# Nanobody mutations against a YjcQ family protein

Target, a YjcQ family protein from Faecalibaculum rodentium (possibly one domain of it): MYRKRKGSKSMAKDDYFVLVYKVLSYLYACLKKGKDVTPEMLDRHGPIFQGVPEKYYVYIFRNLIDGKYIKGPFIAEYEDKTEVWKVDESTITPEGISYLMDNSTIEKVKQFLKDIKDVVPGI

Starting nanobody: QVQLQESGGGLVQAGGSLRLSCAASERTLSLYDVGWFRQAPGREREFLAQIKWIDNPTYYAESVKDRTTISRDNAKNTVYLEMNNLNADDTGIYFCAAWRPVGPGSGILRVYWGQGTQVTVSS

This is the structural model for those sequences.
Amino acid sequence: MYRKRKGSKSMAKDDYFVLVYKVLSYLYACLKKGKDVTPEMLDRHGPIFQGVPEKYYVYIFRNLIDGKYIKGPFIAEYEDKTEVWKVDESTITPEGISYLMDNSTIEKVKQFLKDIKDVVPGI
Amino acid sequence: QVQLQESGGGLVQAGGSLRLSCAASERTLSLYDVGWFRQAPGREREFLAQIKWIDNPTYYAESVKDRTTISRDNAKNTVYLEMNNLNADDTGIYFCAAWRPVGPGSGILRVYWGQGTQVTVSS
Repeated sequence: MYRKRKGSKSMAKDDYFVLVYKVLSYLYACLKKGKDVTPEMLDRHGPIFQGVPEKYYVYIFRNLIDGKYIKGPFIAEYEDKTEVWKVDESTITPEGISYLMDNSTIEKVKQFLKDIKDVVPGI
Repeated sequence: QVQLQESGGGLVQAGGSLRLSCAASERTLSLYDVGWFRQAPGREREFLAQIKWIDNPTYYAESVKDRTTISRDNAKNTVYLEMNNLNADDTGIYFCAAWRPVGPGSGILRVYWGQGTQVTVSS
């Protein structure tokens, strides 16, 4: 059992690893099906990130990019703001696939994939 | 530090055309990706077009690509946006931006924005 999270049940929706695995599993599903990323799916206000503060949304993408788990998007920094650009160009990398498959939260990923089949066209 | 100034905005008749200029001072734009964005009242900023610094590849938002051209004149340190067949939905503040990675291979972009120029399309 993971020692990294305390109270995982109470924080499951906005937990860092849950959000990361939802993003990676969605991108992997798109890759396997040969489908384009739907911009709404990864949008800050979309199904994965609804209710997530902008700074946390940026933090998640920064770590995905820095960890080489995805490529395509950029972190755009300007004087008083930081944003994620080109989110719909996201592609999971082999490193991201390995990360996704090595984690004990695989059951959460399986359920998420079932949930999004009915919401995202072509998956 | 890059200082950008847009010009060429104003009142335009529906069905007409616009030509906007983005001129830089203190730094040459030839080493930057440059893009044009717009923001209508009550809406979020929208990407229109970009031109990359290496060999000047151009990219356009799907919604405007059939009537929009971005170009670069390095001798004048200026990037241009031409847009034809204007309609009322094209009304807004048009911004240019220039960006490049903060370091080699970085997923973080340092972005510099212009002040914006108003374009109003009358029917």

The site on the target spans helix residues Arg62, Ile65 and Asp66, strand residues Phe74 to Tyr78 and Trp85, and loop residues Lys68 and Lys86. The nanobody meets it with CDR3, CDR2 and its framework. Numbering runs sequentially along each chain rather than following an antibody scheme. All structures and outcomes here are computed, not measured, and may be mistaken.

## Around the target's Glu77, Lys86 and Phe74

Problem 1. The binder's Arg110, in CDR3, only grazes the target's Glu77. Does R110N improve predicted recognition?

Solution. No, predicted recognition worsens sharply, and no reliable bound structure emerges. So light a contact does not explain the loss, though attraction between the opposite charges may matter.

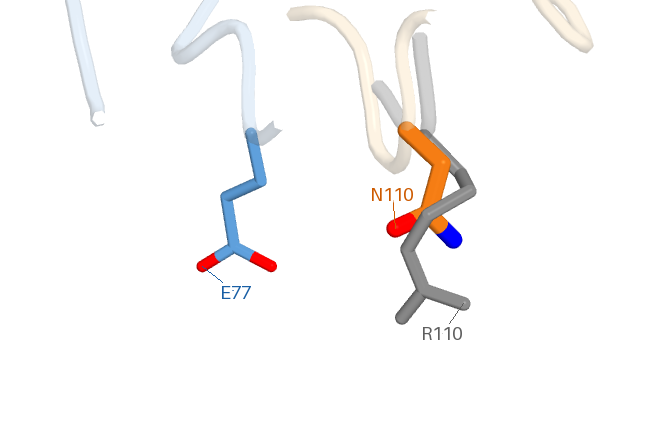
R110N near the target's Glu77, overlaid on the earlier pose, with the old side chain gray, the new one orange and target residues blue. The close-ups each come from a single predicted structure, whose polar contacts are dashed; the text goes by what most predictions agree on, which may be fewer bonds.

Problem 2. The binder's Gln50, in CDR2, hydrogen-bonds to the target's Lys86. Is Q50R harmful or helpful to the modelled complex?

Solution. Harmful, and the model cannot place the binder with confidence. Arginine brings a positive charge toward Lys86, so repulsion is a likely cause.

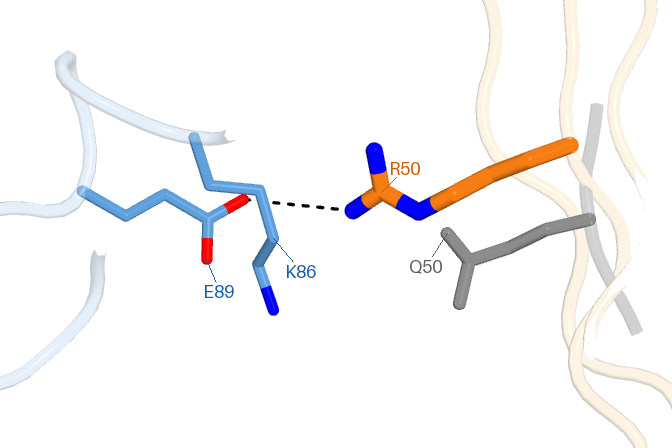
Q50R with the target's Lys86 and Glu89.

Problem 3. The binder's Leu109, in CDR3, rests against the target's Phe74 and Trp85 and makes backbone hydrogen bonds with Ile75 and Glu77. Would L109D be preferred over the best design so far?

Solution. No, the existing design is predicted to bind far better, and the variant's placement is uncertain. Burying a charge against aromatic rings is probably costly.

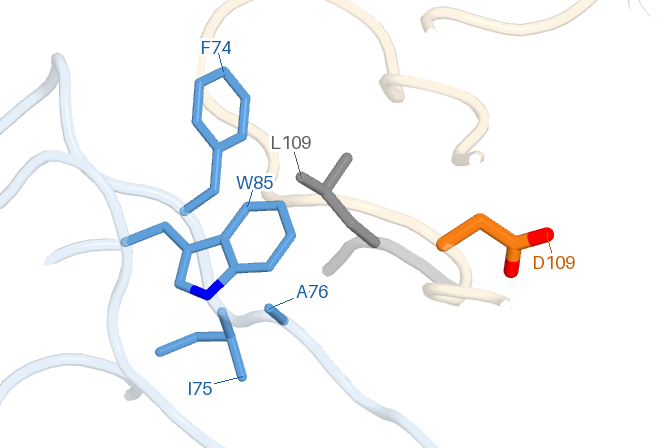
L109D overlaid on the earlier pose, with the target's Phe74, Ile75, Ala76 and Trp85.

Problem 4. Does L109S, which replaces that same leucine against the target's Phe74 and Trp85, weaken or strengthen the predicted grip?

Solution. It weakens it greatly, leaving no dependable model of the complex. Serine is uncharged, which suggests that losing nonpolar bulk is damaging in itself.

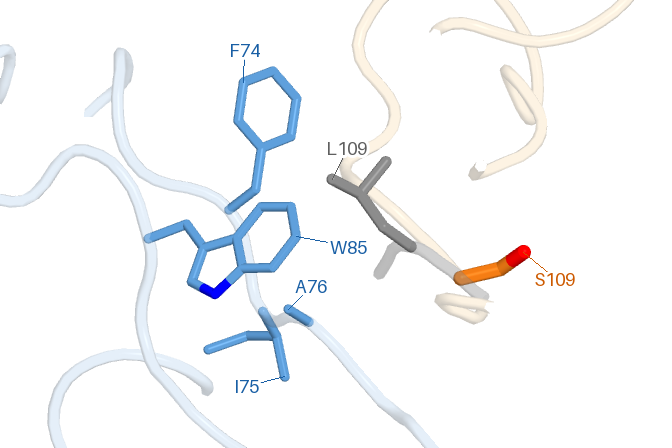
L109S overlaid on the earlier pose, with the target's Phe74, Ile75, Ala76 and Trp85.

Problem 5. What is the expected outcome of R110Q, at the binder arginine that brushes the target's Glu77?

Solution. Probably much diminished binding, with no settled pose. Glutamine is longer than asparagine yet also fails, pointing to the missing charge.

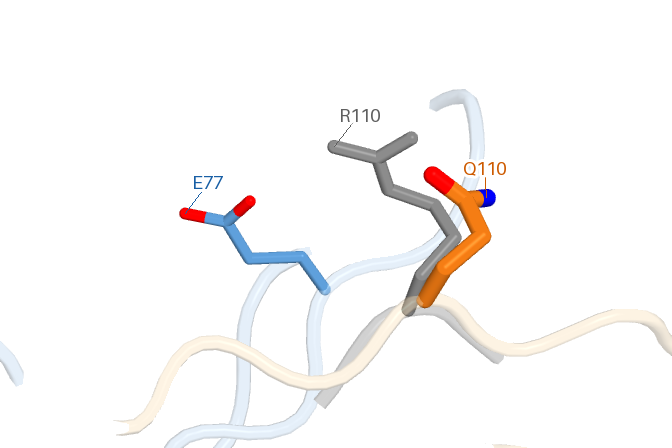
R110Q overlaid on the earlier pose, with the target's Glu77.

Problem 6. Does Q50F, replacing the binder's hydrogen-bond partner for the target's Lys86, improve predicted recognition?

Solution. No, predicted recognition falls steeply, and the binding arrangement is uncertain. Phenylalanine cannot keep the hydrogen bond, and its ring may crowd the lysine.

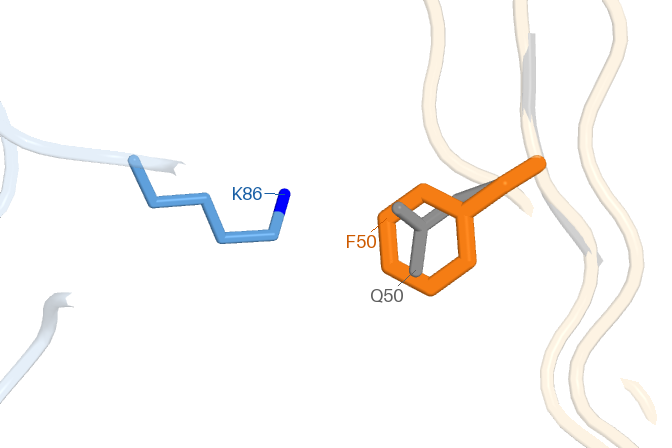
Q50F overlaid on the earlier pose, with the target's Lys86.

Problem 7. The binder's Leu109 still lies against the target's Phe74 and Trp85. Is L109Y harmful or helpful to the modelled complex?

Solution. Very helpful, and this becomes the best design so far. Tyr109 keeps the Phe74 contact and the backbone bonds to Ile75 and Glu77, but gives up Trp85. The binder's Trp99, already against Trp85, now reaches Phe74 too. A better-fitting cluster of aromatic rings may explain the gain.

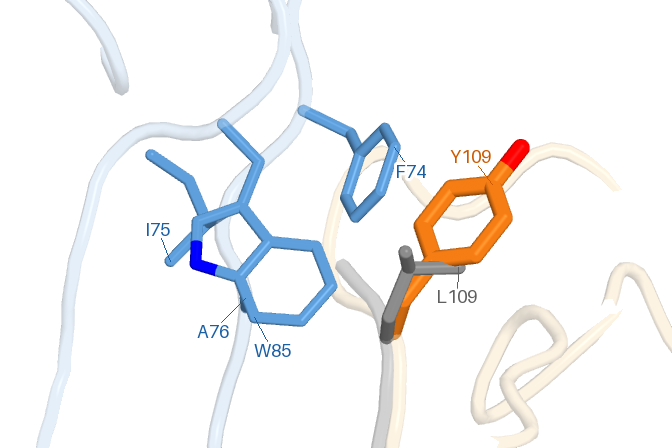
L109Y with the target's Phe74, Ile75, Ala76 and Trp85.

Problem 8. With Tyr109 in place, the binder's Arg110 forms a salt bridge with the target's Glu77. Would R110N now be preferred over the best design so far?

Solution. No, the arginine version is predicted to bind far better, and the variant lacks a trustworthy pose. Neutral asparagine cannot form the salt bridge, a plausible cause.

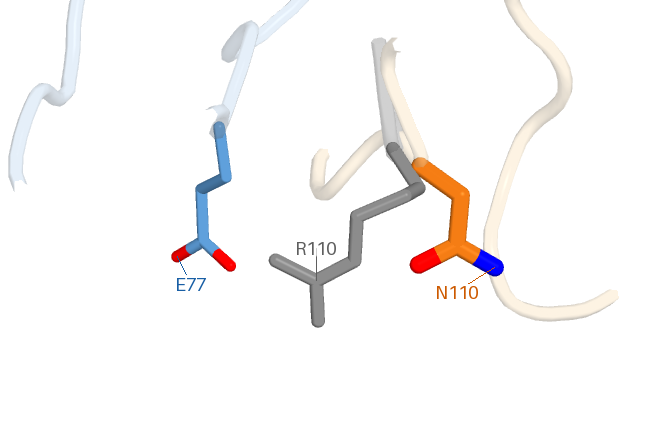
R110N overlaid on the earlier pose, with the target's Glu77.

Problem 9. The binder's Tyr109 sits against the target's Phe74, its backbone bonded to Ile75 and Glu77. Does Y109N weaken or strengthen the predicted grip?

Solution. It weakens it greatly, and no clear docking arrangement is found. Like aspartate and serine, asparagine seems too small and polar to cover Phe74.

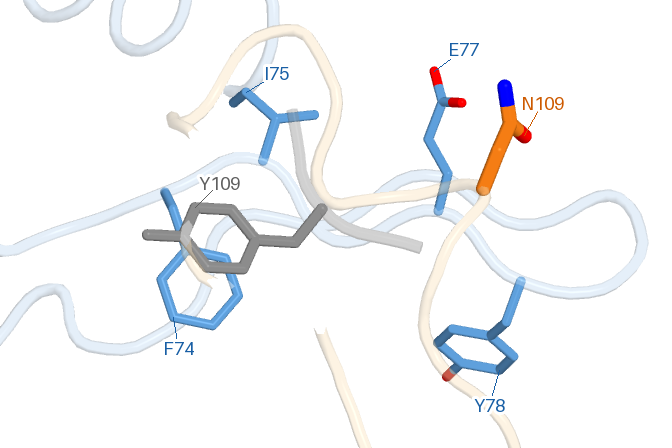
Y109N overlaid on the earlier pose, with the target's Phe74, Ile75, Glu77 and Tyr78.

## CDR3 beside the target's helix and Trp85

Problem 10. The binder's Ile108, in CDR3, touches the target's Arg62 and Glu77. What is the expected outcome of I108F?

Solution. Probably much diminished binding, without a reliable bound structure. A rigid ring may fit poorly between these charged side chains.

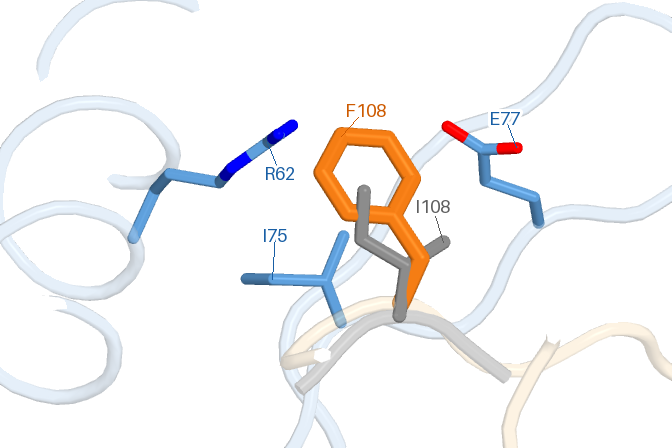
I108F overlaid on the earlier pose, with the target's Arg62, Ile75 and Glu77.

Problem 11. The binder's Gly107, in CDR3, makes a backbone hydrogen bond with the target's Ile75. Does G107W improve predicted recognition?

Solution. No, predicted recognition worsens. Trp107 keeps the bond and adds packing against the target's Arg62, Ile65, Asp66 and Ile75, so the contacts do not explain the decline. The loop may need glycine's flexibility.

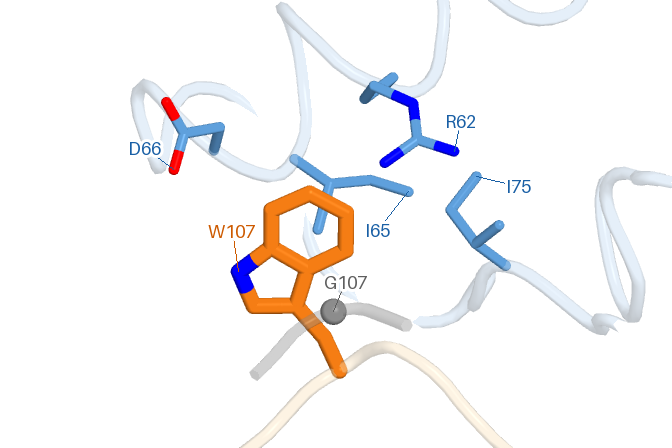
G107W with the target's Arg62, Ile65, Asp66 and Ile75.

Problem 12. Is I108Y, at the binder isoleucine between the target's Arg62 and Glu77, harmful or helpful to the modelled complex?

Solution. Very harmful. Tyr108 lies against Arg62, Asp66 and Ile75 and hydrogen-bonds to Asp66, but loses Glu77. As with phenylalanine, the ring may be too bulky, a cost the new bond apparently cannot repay.

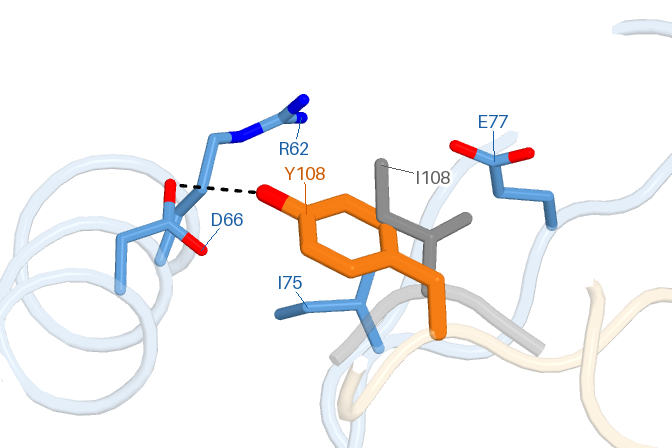
I108Y with the target's Arg62, Asp66, Ile75 and Glu77.

Problem 13. The binder's Trp99, in CDR3, presses against the target's Phe74 and Trp85. Would W99V be preferred over the best design so far?

Solution. No, the tryptophan version is predicted to bind far better, and the variant cannot be placed reliably. Valine is nonpolar but probably too short to span both rings.

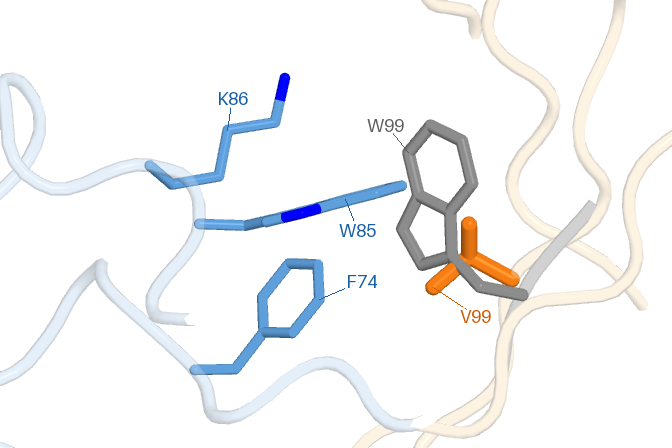
W99V overlaid on the earlier pose, with the target's Phe74, Trp85 and Lys86.

Problem 14. The binder's Ile108 still contacts the target's Arg62 and Glu77. Does I108T weaken or strengthen the predicted grip?

Solution. It strengthens it, and Thr108 joins Tyr109 in the best design so far. Threonine hydrogen-bonds to Arg62 and nestles against Ile75 and Glu77. It keeps isoleucine's branched shape in a smaller, polar form, which seems to suit these charged surroundings.

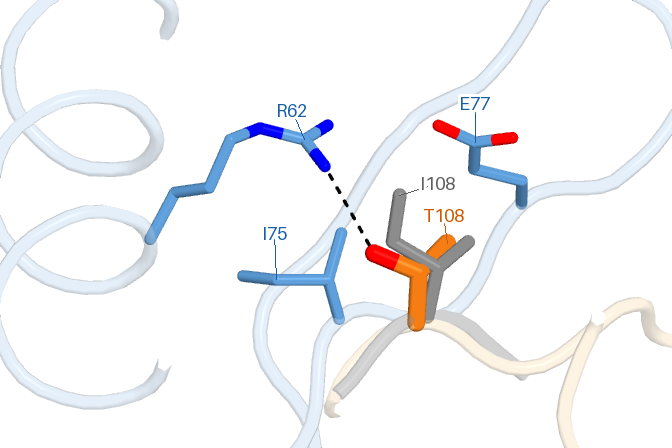
I108T with the target's Arg62, Ile75 and Glu77.

## The target's strands and the Lys86 loop

Problem 15. Beside Thr108, the binder's Tyr109 retains its contact with the target's Phe74 and its backbone bonds. What is the expected outcome of Y109N here?

Solution. Probably much diminished binding, again with an unresolved pose. Thr108 does not appear to relieve the need for a large side chain against Phe74.

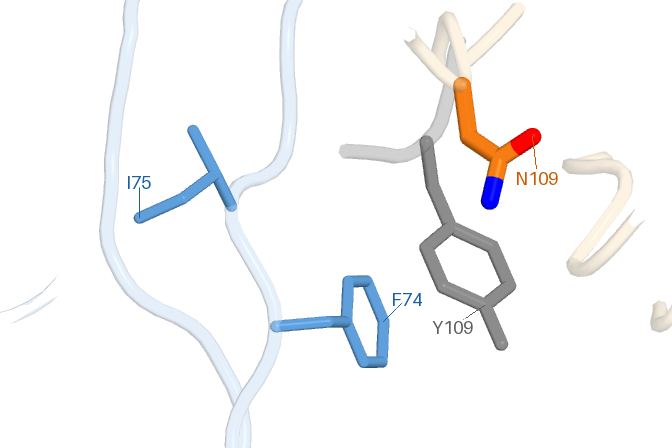
Y109N overlaid on the earlier pose, with the target's Phe74 and Ile75.

Problem 16. The binder's Arg110 remains salt-bridged to the target's Glu77. Does R110Y improve predicted recognition?

Solution. No, predicted recognition is far poorer. Tyr110 only skims Glu77, and the binder shifts position. All three neutral replacements lose, suggesting that bulk cannot substitute for charge.

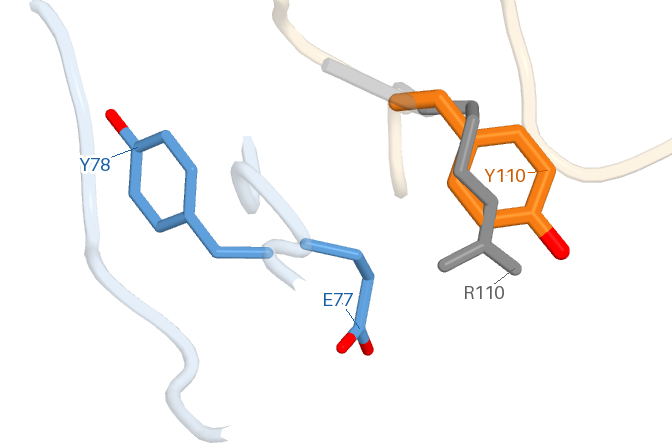
R110Y with the target's Glu77 and Tyr78.

Problem 17. The binder's Trp99 still spans the target's Phe74 and Trp85. With Thr108 present, is W99V harmful or helpful to the modelled complex?

Solution. Very harmful, with no convincing bound arrangement. The broad tryptophan ring seems necessary in this background too.

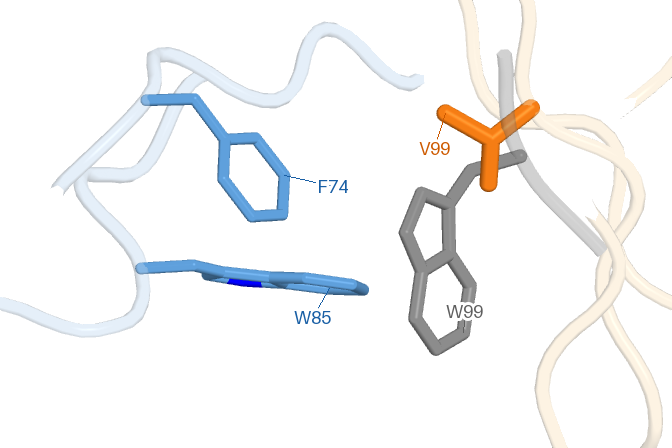
W99V overlaid on the earlier pose, with the target's Phe74 and Trp85.

Problem 18. The binder's Gln50 still hydrogen-bonds to the target's Lys86. Would Q50E be preferred over the best design so far?

Solution. Yes, it is predicted to bind better and is kept. Glu50 turns the hydrogen bond into a salt bridge with almost no change in shape. The binder's Lys52 now lies close to Lys86, but the attraction apparently outweighs this pairing of like charges.

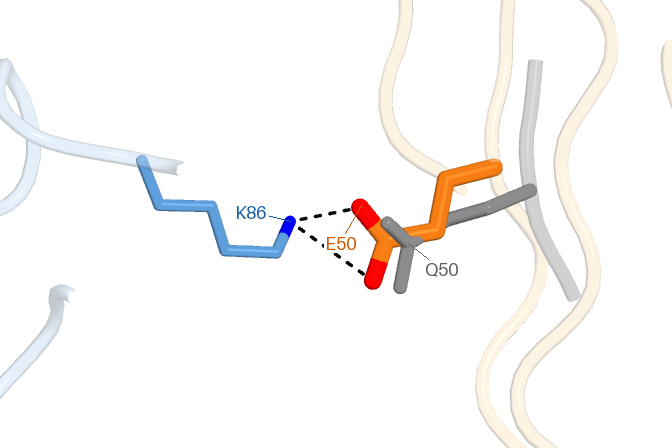
Q50E with the target's Lys86.

## The whole interface

The best design overall carries L109Y, I108T and Q50E. Its interface is modelled with confidence, and it is predicted to bind far better than the starting nanobody.

Final sequence: QVQLQESGGGLVQAGGSLRLSCAASERTLSLYDVGWFRQAPGREREFLAEIKWIDNPTYYAESVKDRTTISRDNAKNTVYLEMNNLNADDTGIYFCAAWRPVGPGSGTYRVYWGQGTQVTVSS

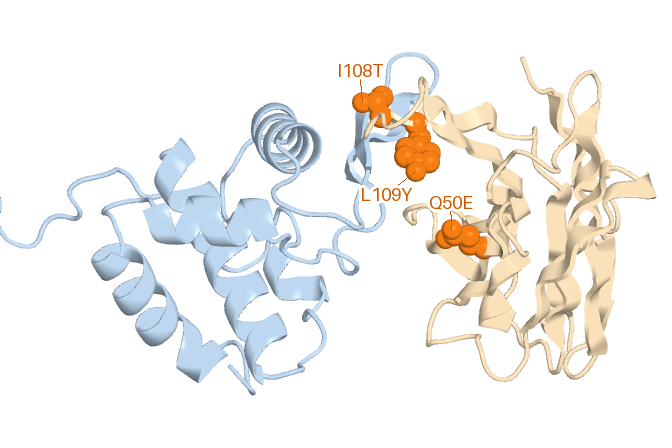
The final complex, with the target pale blue, the binder pale orange and the side chains that differ from the start as orange spheres.

The predictions favor a binder whose CDR3 pairs with the target's strand, through backbone bonds from positions 107 and 109 to Ile75 and from 109 and 111 to Glu77. They favor large rings over the target's aromatic patch, with Tyr109 on Phe74 and Trp99 on Phe74 and Trp85. The binder's Phe37, Val111 and Trp113 also cover Trp85, and the latter two touch Tyr78, though no trial tests them.

Around that patch, the predictions favor matched polar partners: positive Arg110 for the target's Glu77, negative Glu50 for Lys86, and compact Thr108 to hydrogen-bond with Arg62. They argue against small polar or acidic residues at 109, shrinking Trp99 to valine, neutral residues at 110, and arginine or phenylalanine at 50. They also disfavor rings at 107 and 108, even when those rings add contacts.